The starting design is a 72-residue helical minibinder that rests mainly on its third helix against the target, a DUF167 domain-containing protein from a Desulfurococcaceae archaeon.

Target sequence: MPLSELRESILRAIRKNLSETGEGVTLIVRVETGSNESYLTIEGDELVFKTRETSESKLNAVLVGFLSRELRIPSSRIDVVYGHRSHIKRLLVRDVGIEDLEGRLLRAIKLI

Starting binder: SEERRRRIAAEIEEVIRELEELLERGLSSEEDRRRFERLLRRLRRLARELPGRDGGFYALVANYLARLAEAQ

A model of the two together, with the target as the first chain:
Amino acid sequence: MPLSELRESILRAIRKNLSETGEGVTLIVRVETGSNESYLTIEGDELVFKTRETSESKLNAVLVGFLSRELRIPSSRIDVVYGHRSHIKRLLVRDVGIEDLEGRLLRAIKLI
Amino acid sequence: SEERRRRIAAEIEEVIRELEELLERGLSSEEDRRRFERLLRRLRRLARELPGRDGGFYALVANYLARLAEAQ
């Protein structure tokens, strides 16, 4: 695949899952539990967080902690705002611009 | 400056082509592996010089190419 097509595909998937708000940017992530590693990737048009964690009650904290470390954004600026008991979660990342967050996500995403 | 960013992007794309050629050959020799590692470090340095989405994208490509090399 040419790099230009790869870039457009990845940015499209990221943009589909981000929305600007007055407070920052919301981010939609699907969580997969029980993986051999913990990492963020793209599958189709989705952002997918793979995690070793298997406890449903810990997923929100694990996801927020992972994003805080990988995006270099304090965890106090990251909240789950929808899907607390769902594997599809919406998070608010406060005080960040959408283009800045896209760049941070690109640096954090692992393609498999 | 815009001219500087264009020159960095052009160099990045040439480095990527060289990395892809090395992968196509299979990285069977130690010389090829060392050249791959040098070029990969160069790519990462250049990606850090680009702000925002462009730098982010090329950093992602660097990490992907590194994973392909590990699978060799």

On that helix, Phe57 lies against the target's Leu3, Leu6 and Arg7, and Leu60 against its Ile10, Leu106, Ile109 and Leu111. The binder's Arg53 and Asp54 form salt bridges with target Glu102 and Arg7, respectively.

All structures and binding effects here are computed, not measured, and may be mistaken. Each candidate adds mutations to the template, the best design so far, and replaces it only if predicted to do better.

## Positions 59 and 64

Would Ala59 to Phe with Tyr64 to Met leave binding unaffected? No, predicted binding rises, and both enter the template. On helix 3, Phe59 keeps alanine's contact with target Arg107 but offers it a broader surface. Flexible Met64 meets target Leu6, where tyrosine met Leu111. Either could be responsible.

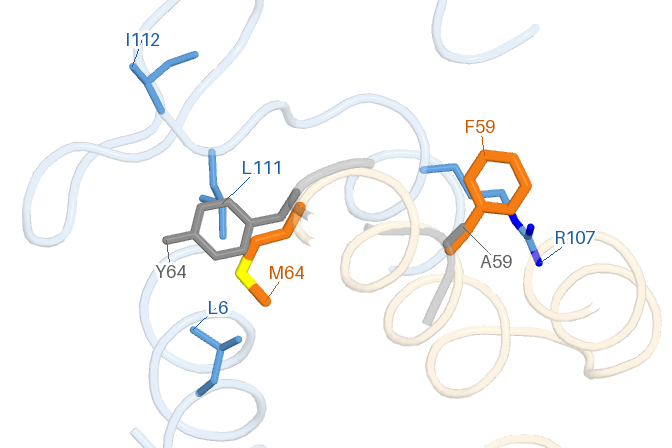
Tyr64 to Met and Ala59 to Phe, old side chains gray and new ones orange, with target Leu6, Arg107, Leu111 and Ile112 in blue. Each close-up shows one of several predicted models, with close polar atoms joined by dashes; the discussion ignores those that don't recur across predictions.

## Positions 53 and 60

Tighter, looser or the same with Arg53 to Val and Leu60 to Ala? Much looser, by prediction, with no reliable placement on the target. Valine cannot reproduce the salt bridge to target Glu102, and alanine probably leaves a gap in the hydrophobic patch that leucine covered.

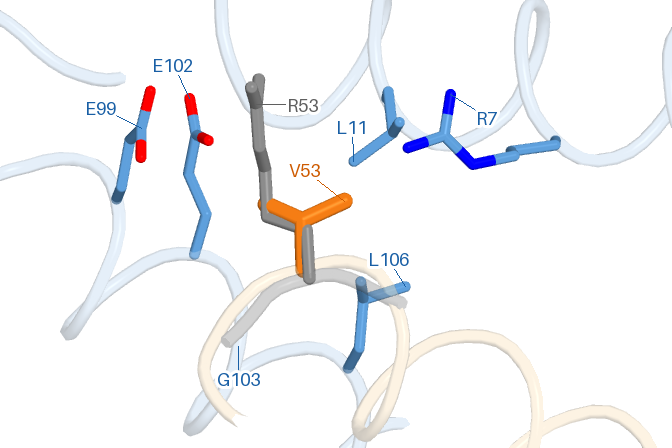
Arg53 to Val, with target residues including Leu11, Glu102 and Leu106.

## Positions 15 and 37

Imagine Val15 to Ile in helix 1 and Glu37 to Ala in helix 2: how would affinity compare? It is predicted to be higher, so both stay. Neither position steadily contacts the target, before or after, suggesting an indirect effect. Elsewhere, Leu50 gains a backbone hydrogen bond to target Arg107, while Leu60 loses touch with target Leu106.

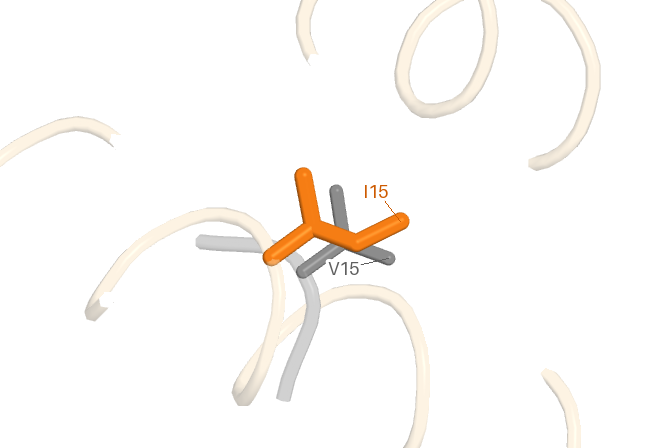
Val15 to Ile, with no target residue near enough to show.

## Positions 9 and 13

Say we change Ala9 to Ile and Glu13 to Asp: gain, loss or no real change? A large predicted loss, leaving the binder's position uncertain. In helix 1, Ala9 had no lasting target contact and Glu13 only grazed target Leu3, so the contacts explain little. Aspartate's poor fit in helices may contribute.

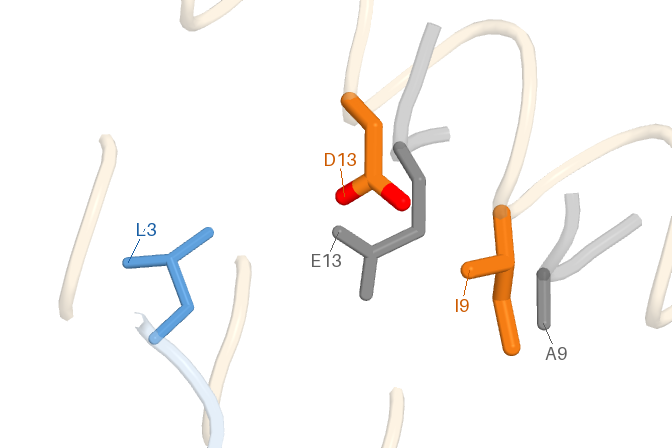
Glu13 to Asp and Ala9 to Ile, with target Leu3.

## Positions 13 and 67

Would you keep Glu13 to Asp paired with Arg67 to Asp? Drop it, as predicted binding suffers badly. Asp13 falls out of touch with target Leu3, as does Val61. Arg67 donated a hydrogen bond to the backbone of target Leu111, whereas Asp67 rests against Ile112. Leu50's bond to target Arg107 also goes.

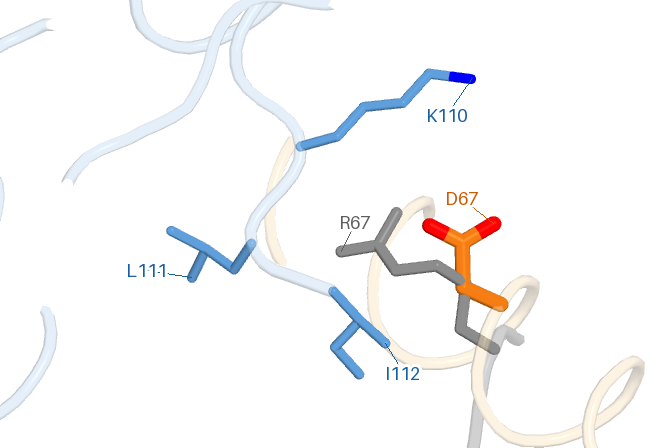
Arg67 to Asp, with target Lys110, Leu111 and Ile112.

## Positions 13 and 47

Is binding indifferent to Glu13 to His with Ala47 to Leu? No, it is expected to fall sharply, and no convincing complex emerges. Ala47, in helix 2, only brushed target Arg107. A larger side chain might crowd that spot, though His13 could also be responsible.

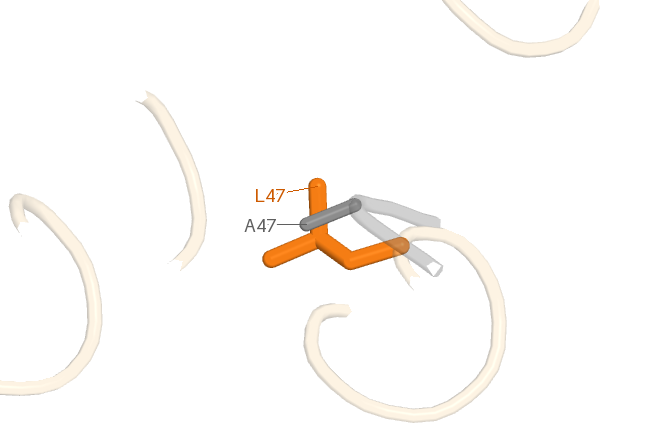
Ala47 to Leu, with no target residue within drawing distance.

## Positions 47 and 53

What is the verdict on Ala47 to Tyr with Arg53 to Leu? Far looser in the model, without a dependable bound arrangement. Leucine gives up the salt bridge to target Glu102, and tyrosine again puts bulk at position 47. Their effects cannot be separated.

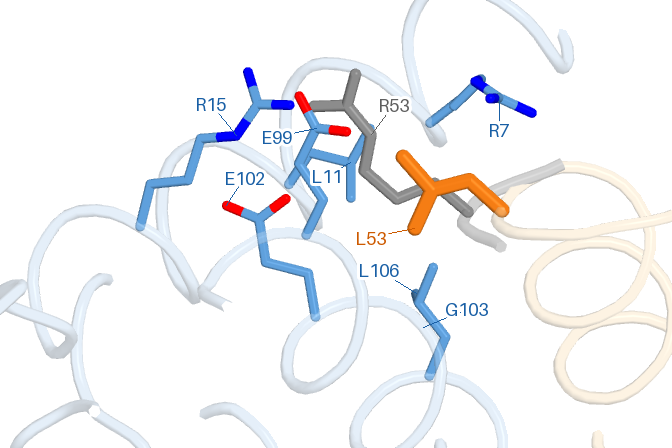
Arg53 to Leu, with target residues including Arg7, Leu11 and Glu102.

## Positions 48 and 53

How would a version with Arg48 to Asp and Arg53 to Pro compare? Its computed affinity is higher, and it becomes the template. Arg48 sat at the fringe of target Arg107, a like charge, while Asp48 forms a salt bridge with it. Pro53 rests on target Glu99, suits the start of a helix, and removes a positive charge near target Arg7. The bridge to Glu102 is evidently dispensable here.

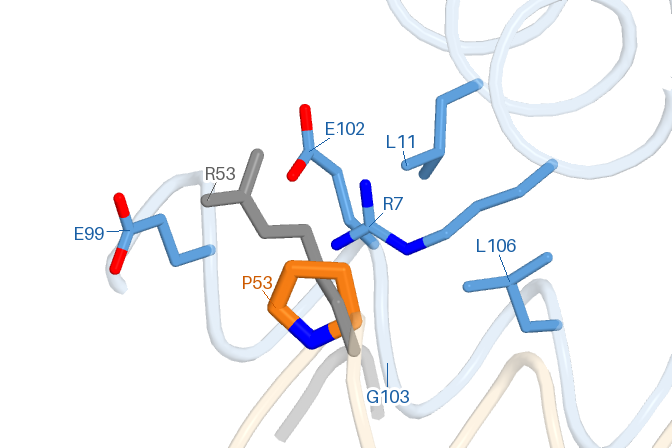
Arg53 to Pro, with target residues including Arg7, Glu99 and Glu102.

## Positions 13 and 60

Suppose we introduce Glu13 to Gln and Leu60 to Gln: gain or loss? A heavy predicted loss. Gln13 leaves target Leu3, and Gln60 hydrogen bonds to the backbone of target Leu106 and Ile109. Those bonds may not repay the cost of burying a polar group where leucine sat.

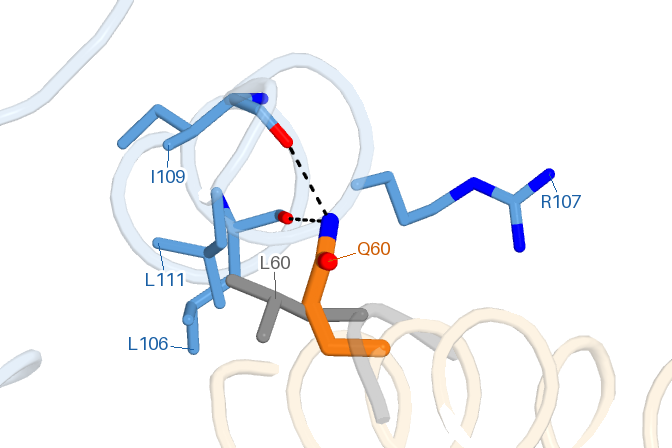
Leu60 to Gln, with target Leu106, Arg107, Ile109 and Leu111.

## Positions 20 and 67

Keep or drop Glu20 to Val with Arg67 to Ser? Keep both, since predicted binding improves. Position 20, in helix 1, stays clear of the target. Ser67 just skims target Ile112, surrendering arginine's hydrogen bond to Leu111. Removing a positive charge beside target Lys110 may help, but cannot be the whole story, since the Asp67 candidate did that too.

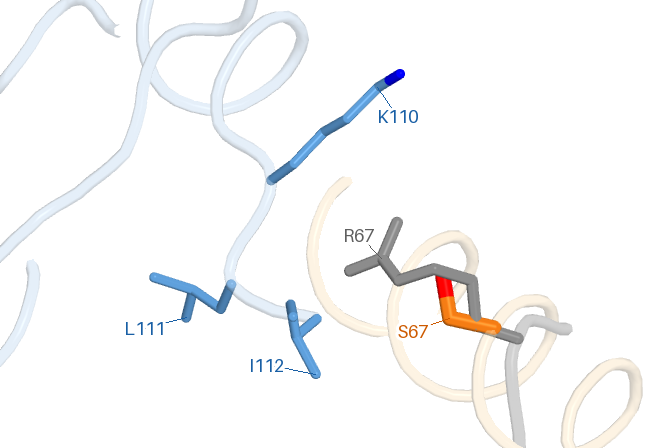
Arg67 to Ser, with target Lys110, Leu111 and Ile112.

## Positions 13 and 16

Would Glu13 to Ile with Ile16 to Lys leave binding untouched? No, the prediction is a steep drop. Ile13 loses touch with target Leu3, while Lys16 presses closer to it than isoleucine did, perhaps bringing charge into greasy surroundings. Ala47 also loses a backbone hydrogen bond to target Arg107.

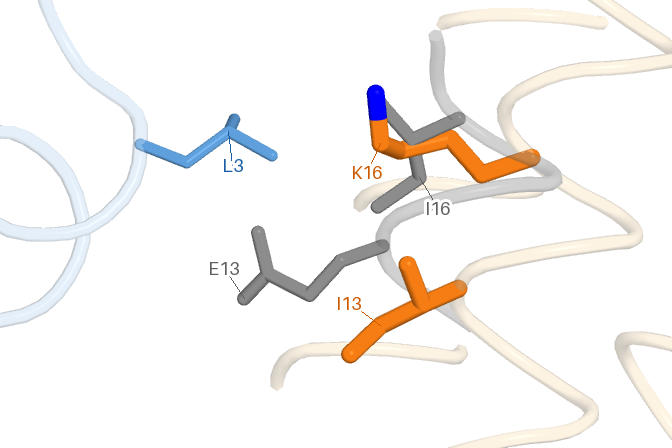
Ile16 to Lys and Glu13 to Ile, with target Leu3.

## Positions 59 and 61

Does Phe59 to Met with Val61 to Ala make binding tighter or looser? Much looser, as modelled. Met59 still meets target Arg107, but without a flat ring, and Ala61 no longer reaches target Leu3 as valine did. New contacts from Ser67 and Leu68 to target Ile112 apparently fail to compensate.

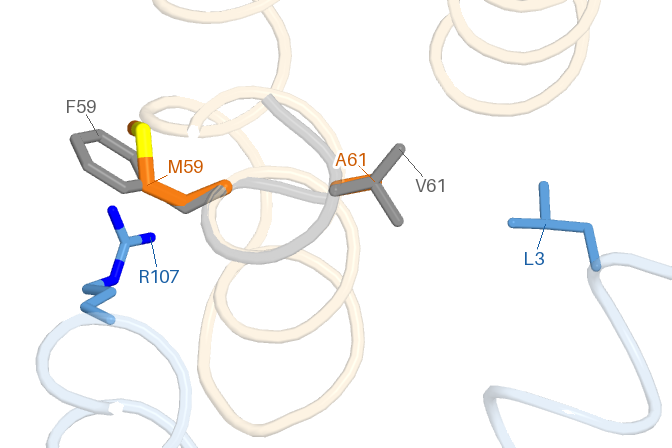
Phe59 to Met and Val61 to Ala, with target Leu3 and Arg107.

## Positions 13 and 52

Picture Glu13 to Ile with Gly52 to Asp: where would affinity land? Roughly unchanged, by prediction, so the template stands. Ile13 grazes target Leu3 as glutamate did. In the loop, Asp52 rests on target Gly103 and gains a salt bridge to Arg107, which glycine cannot make. That may be offset as Ala47, Pro53 and Leu60 lose contact with target Arg107, Glu99 and Ile10, respectively.

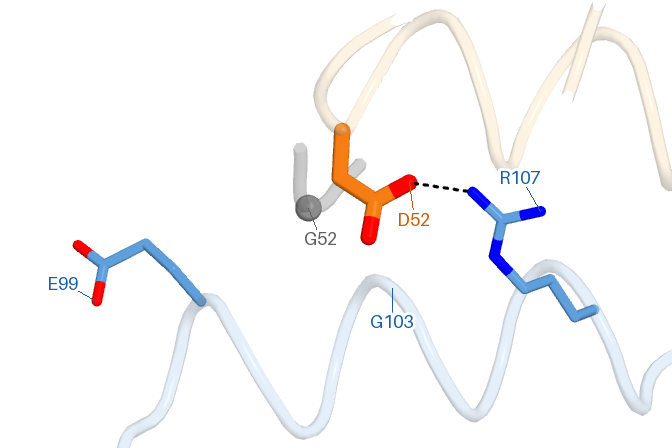
Gly52 to Asp, with target Glu99, Gly103 and Arg107.

## Positions 50 and 60

Say we build in Leu50 to Tyr and Leu60 to Met: is anything gained? No, the computed loss is large. Loop residue 50 slips away from target Arg107, while Met60 touches the same target residues as leucine. Ala47's bond to target Arg107 and Met64's contact with target Leu6 vanish, hinting at a shifted fit.

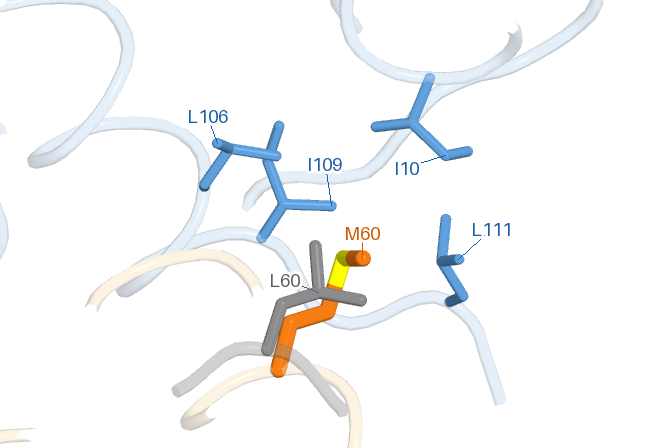
Leu60 to Met, with target Ile10, Leu106, Ile109 and Leu111.

## Positions 60 and 67

Is Leu60 to Gln with Ser67 to Asp worth keeping? No, predicted binding is far weaker. Gln60 again bonds to the target backbone at Leu106 and Ile109, giving up much of leucine's hydrophobic contact, including with Ile10. Asp67 loses serine's light touch on target Ile112.

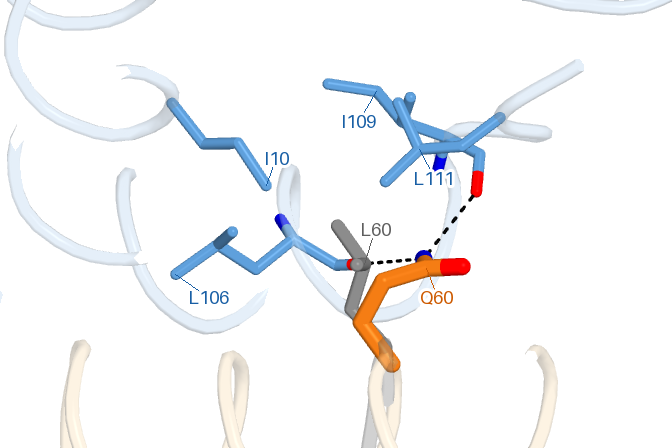
Leu60 to Gln, with target Ile10, Leu106, Ile109 and Leu111.

## Positions 13 and 57

Is it true that Glu13 to Gln with Phe57 to Tyr makes no difference? No, modelled binding falls a long way. Gln13 drifts from target Leu3. Tyr57 keeps target Arg7 and hydrogen bonds to the backbone of Leu3, but loses phenylalanine's snug fit against Leu3 and Leu6, probably a poor trade.

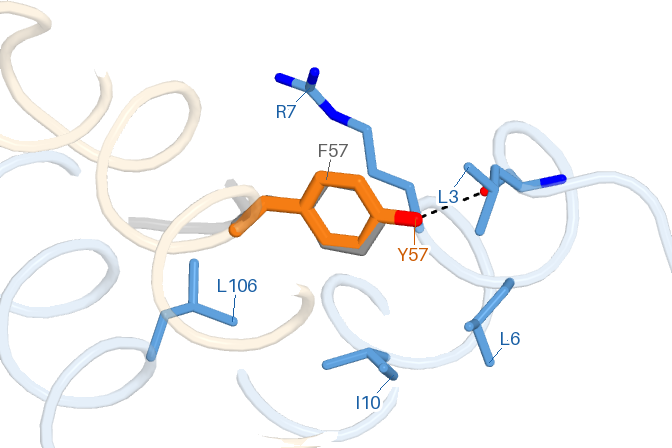
Phe57 to Tyr, with target residues including Leu3, Leu6 and Arg7.

## Positions 50 and 60 again

And the verdict on Leu50 to Glu with Leu60 to Val? Far looser in prediction, with no trustworthy docking. Glutamate might have complemented nearby target Arg107, but valine is shorter than leucine and less comfortable in a helix, so it may underfill the hydrophobic patch.

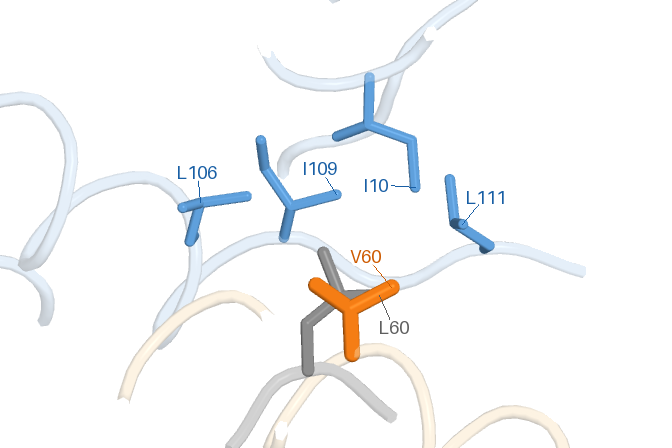
Leu60 to Val, with target Ile10, Leu106, Ile109 and Leu111.

## Positions 54 and 56

How would a binder with Asp54 to Ala and Gly56 to Ala compare? Its expected affinity is much lower, and its placement unresolved. Ala54 cannot form the salt bridge to target Arg7. Gly56, on helix 3, lay just against target Gly103, Leu106 and Arg107, where even a methyl group may not fit.

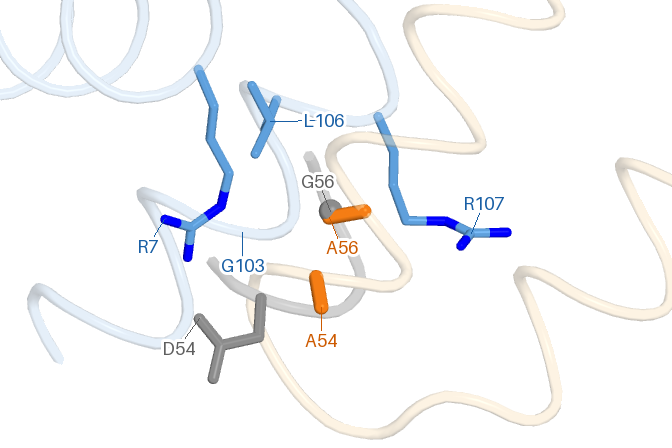
Gly56 to Ala and Asp54 to Ala, with target Arg7, Gly103, Leu106 and Arg107.

## What this target wants

The best design is the template that took on Val20 and Ser67, also carrying Ile15, Ala37, Asp48, Pro53, Phe59 and Met64. It is predicted to bind far better than the start, with a confidently modelled interface.

Final binder: SEERRRRIAAEIEEIIRELVELLERGLSSEEDRRRFARLLRRLRRLADELPGPDGGFYFLVANMLASLAEAQ

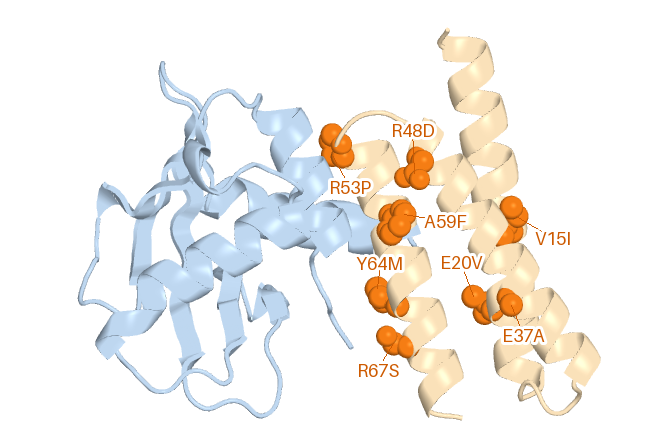
The final complex, target pale blue and binder pale orange, with side chains that differ from the start as orange spheres.

The predictions favor a hydrophobic face on helix 3: Leu60 against target Ile10, Leu106, Ile109 and Leu111, with Phe57, Val61 and Met64 together covering target Leu3 and Leu6. Around it, they favor acids facing the target's arginines, Asp54 at Arg7 and Asp48 at Arg107, which also meets the Phe59 ring and the Ala47 backbone. Compact Pro53 and Ser67 suit the edges.

They disfavor replacing Leu60, adding polar groups to the hydrophobic face, shrinking Val61, enlarging Ala47 or Gly56, and placing aspartate at 13 or 67. Extra hydrogen bonds do not appear to make up for lost hydrophobic contact. Because the mutations came in pairs, each single-position preference remains an inference.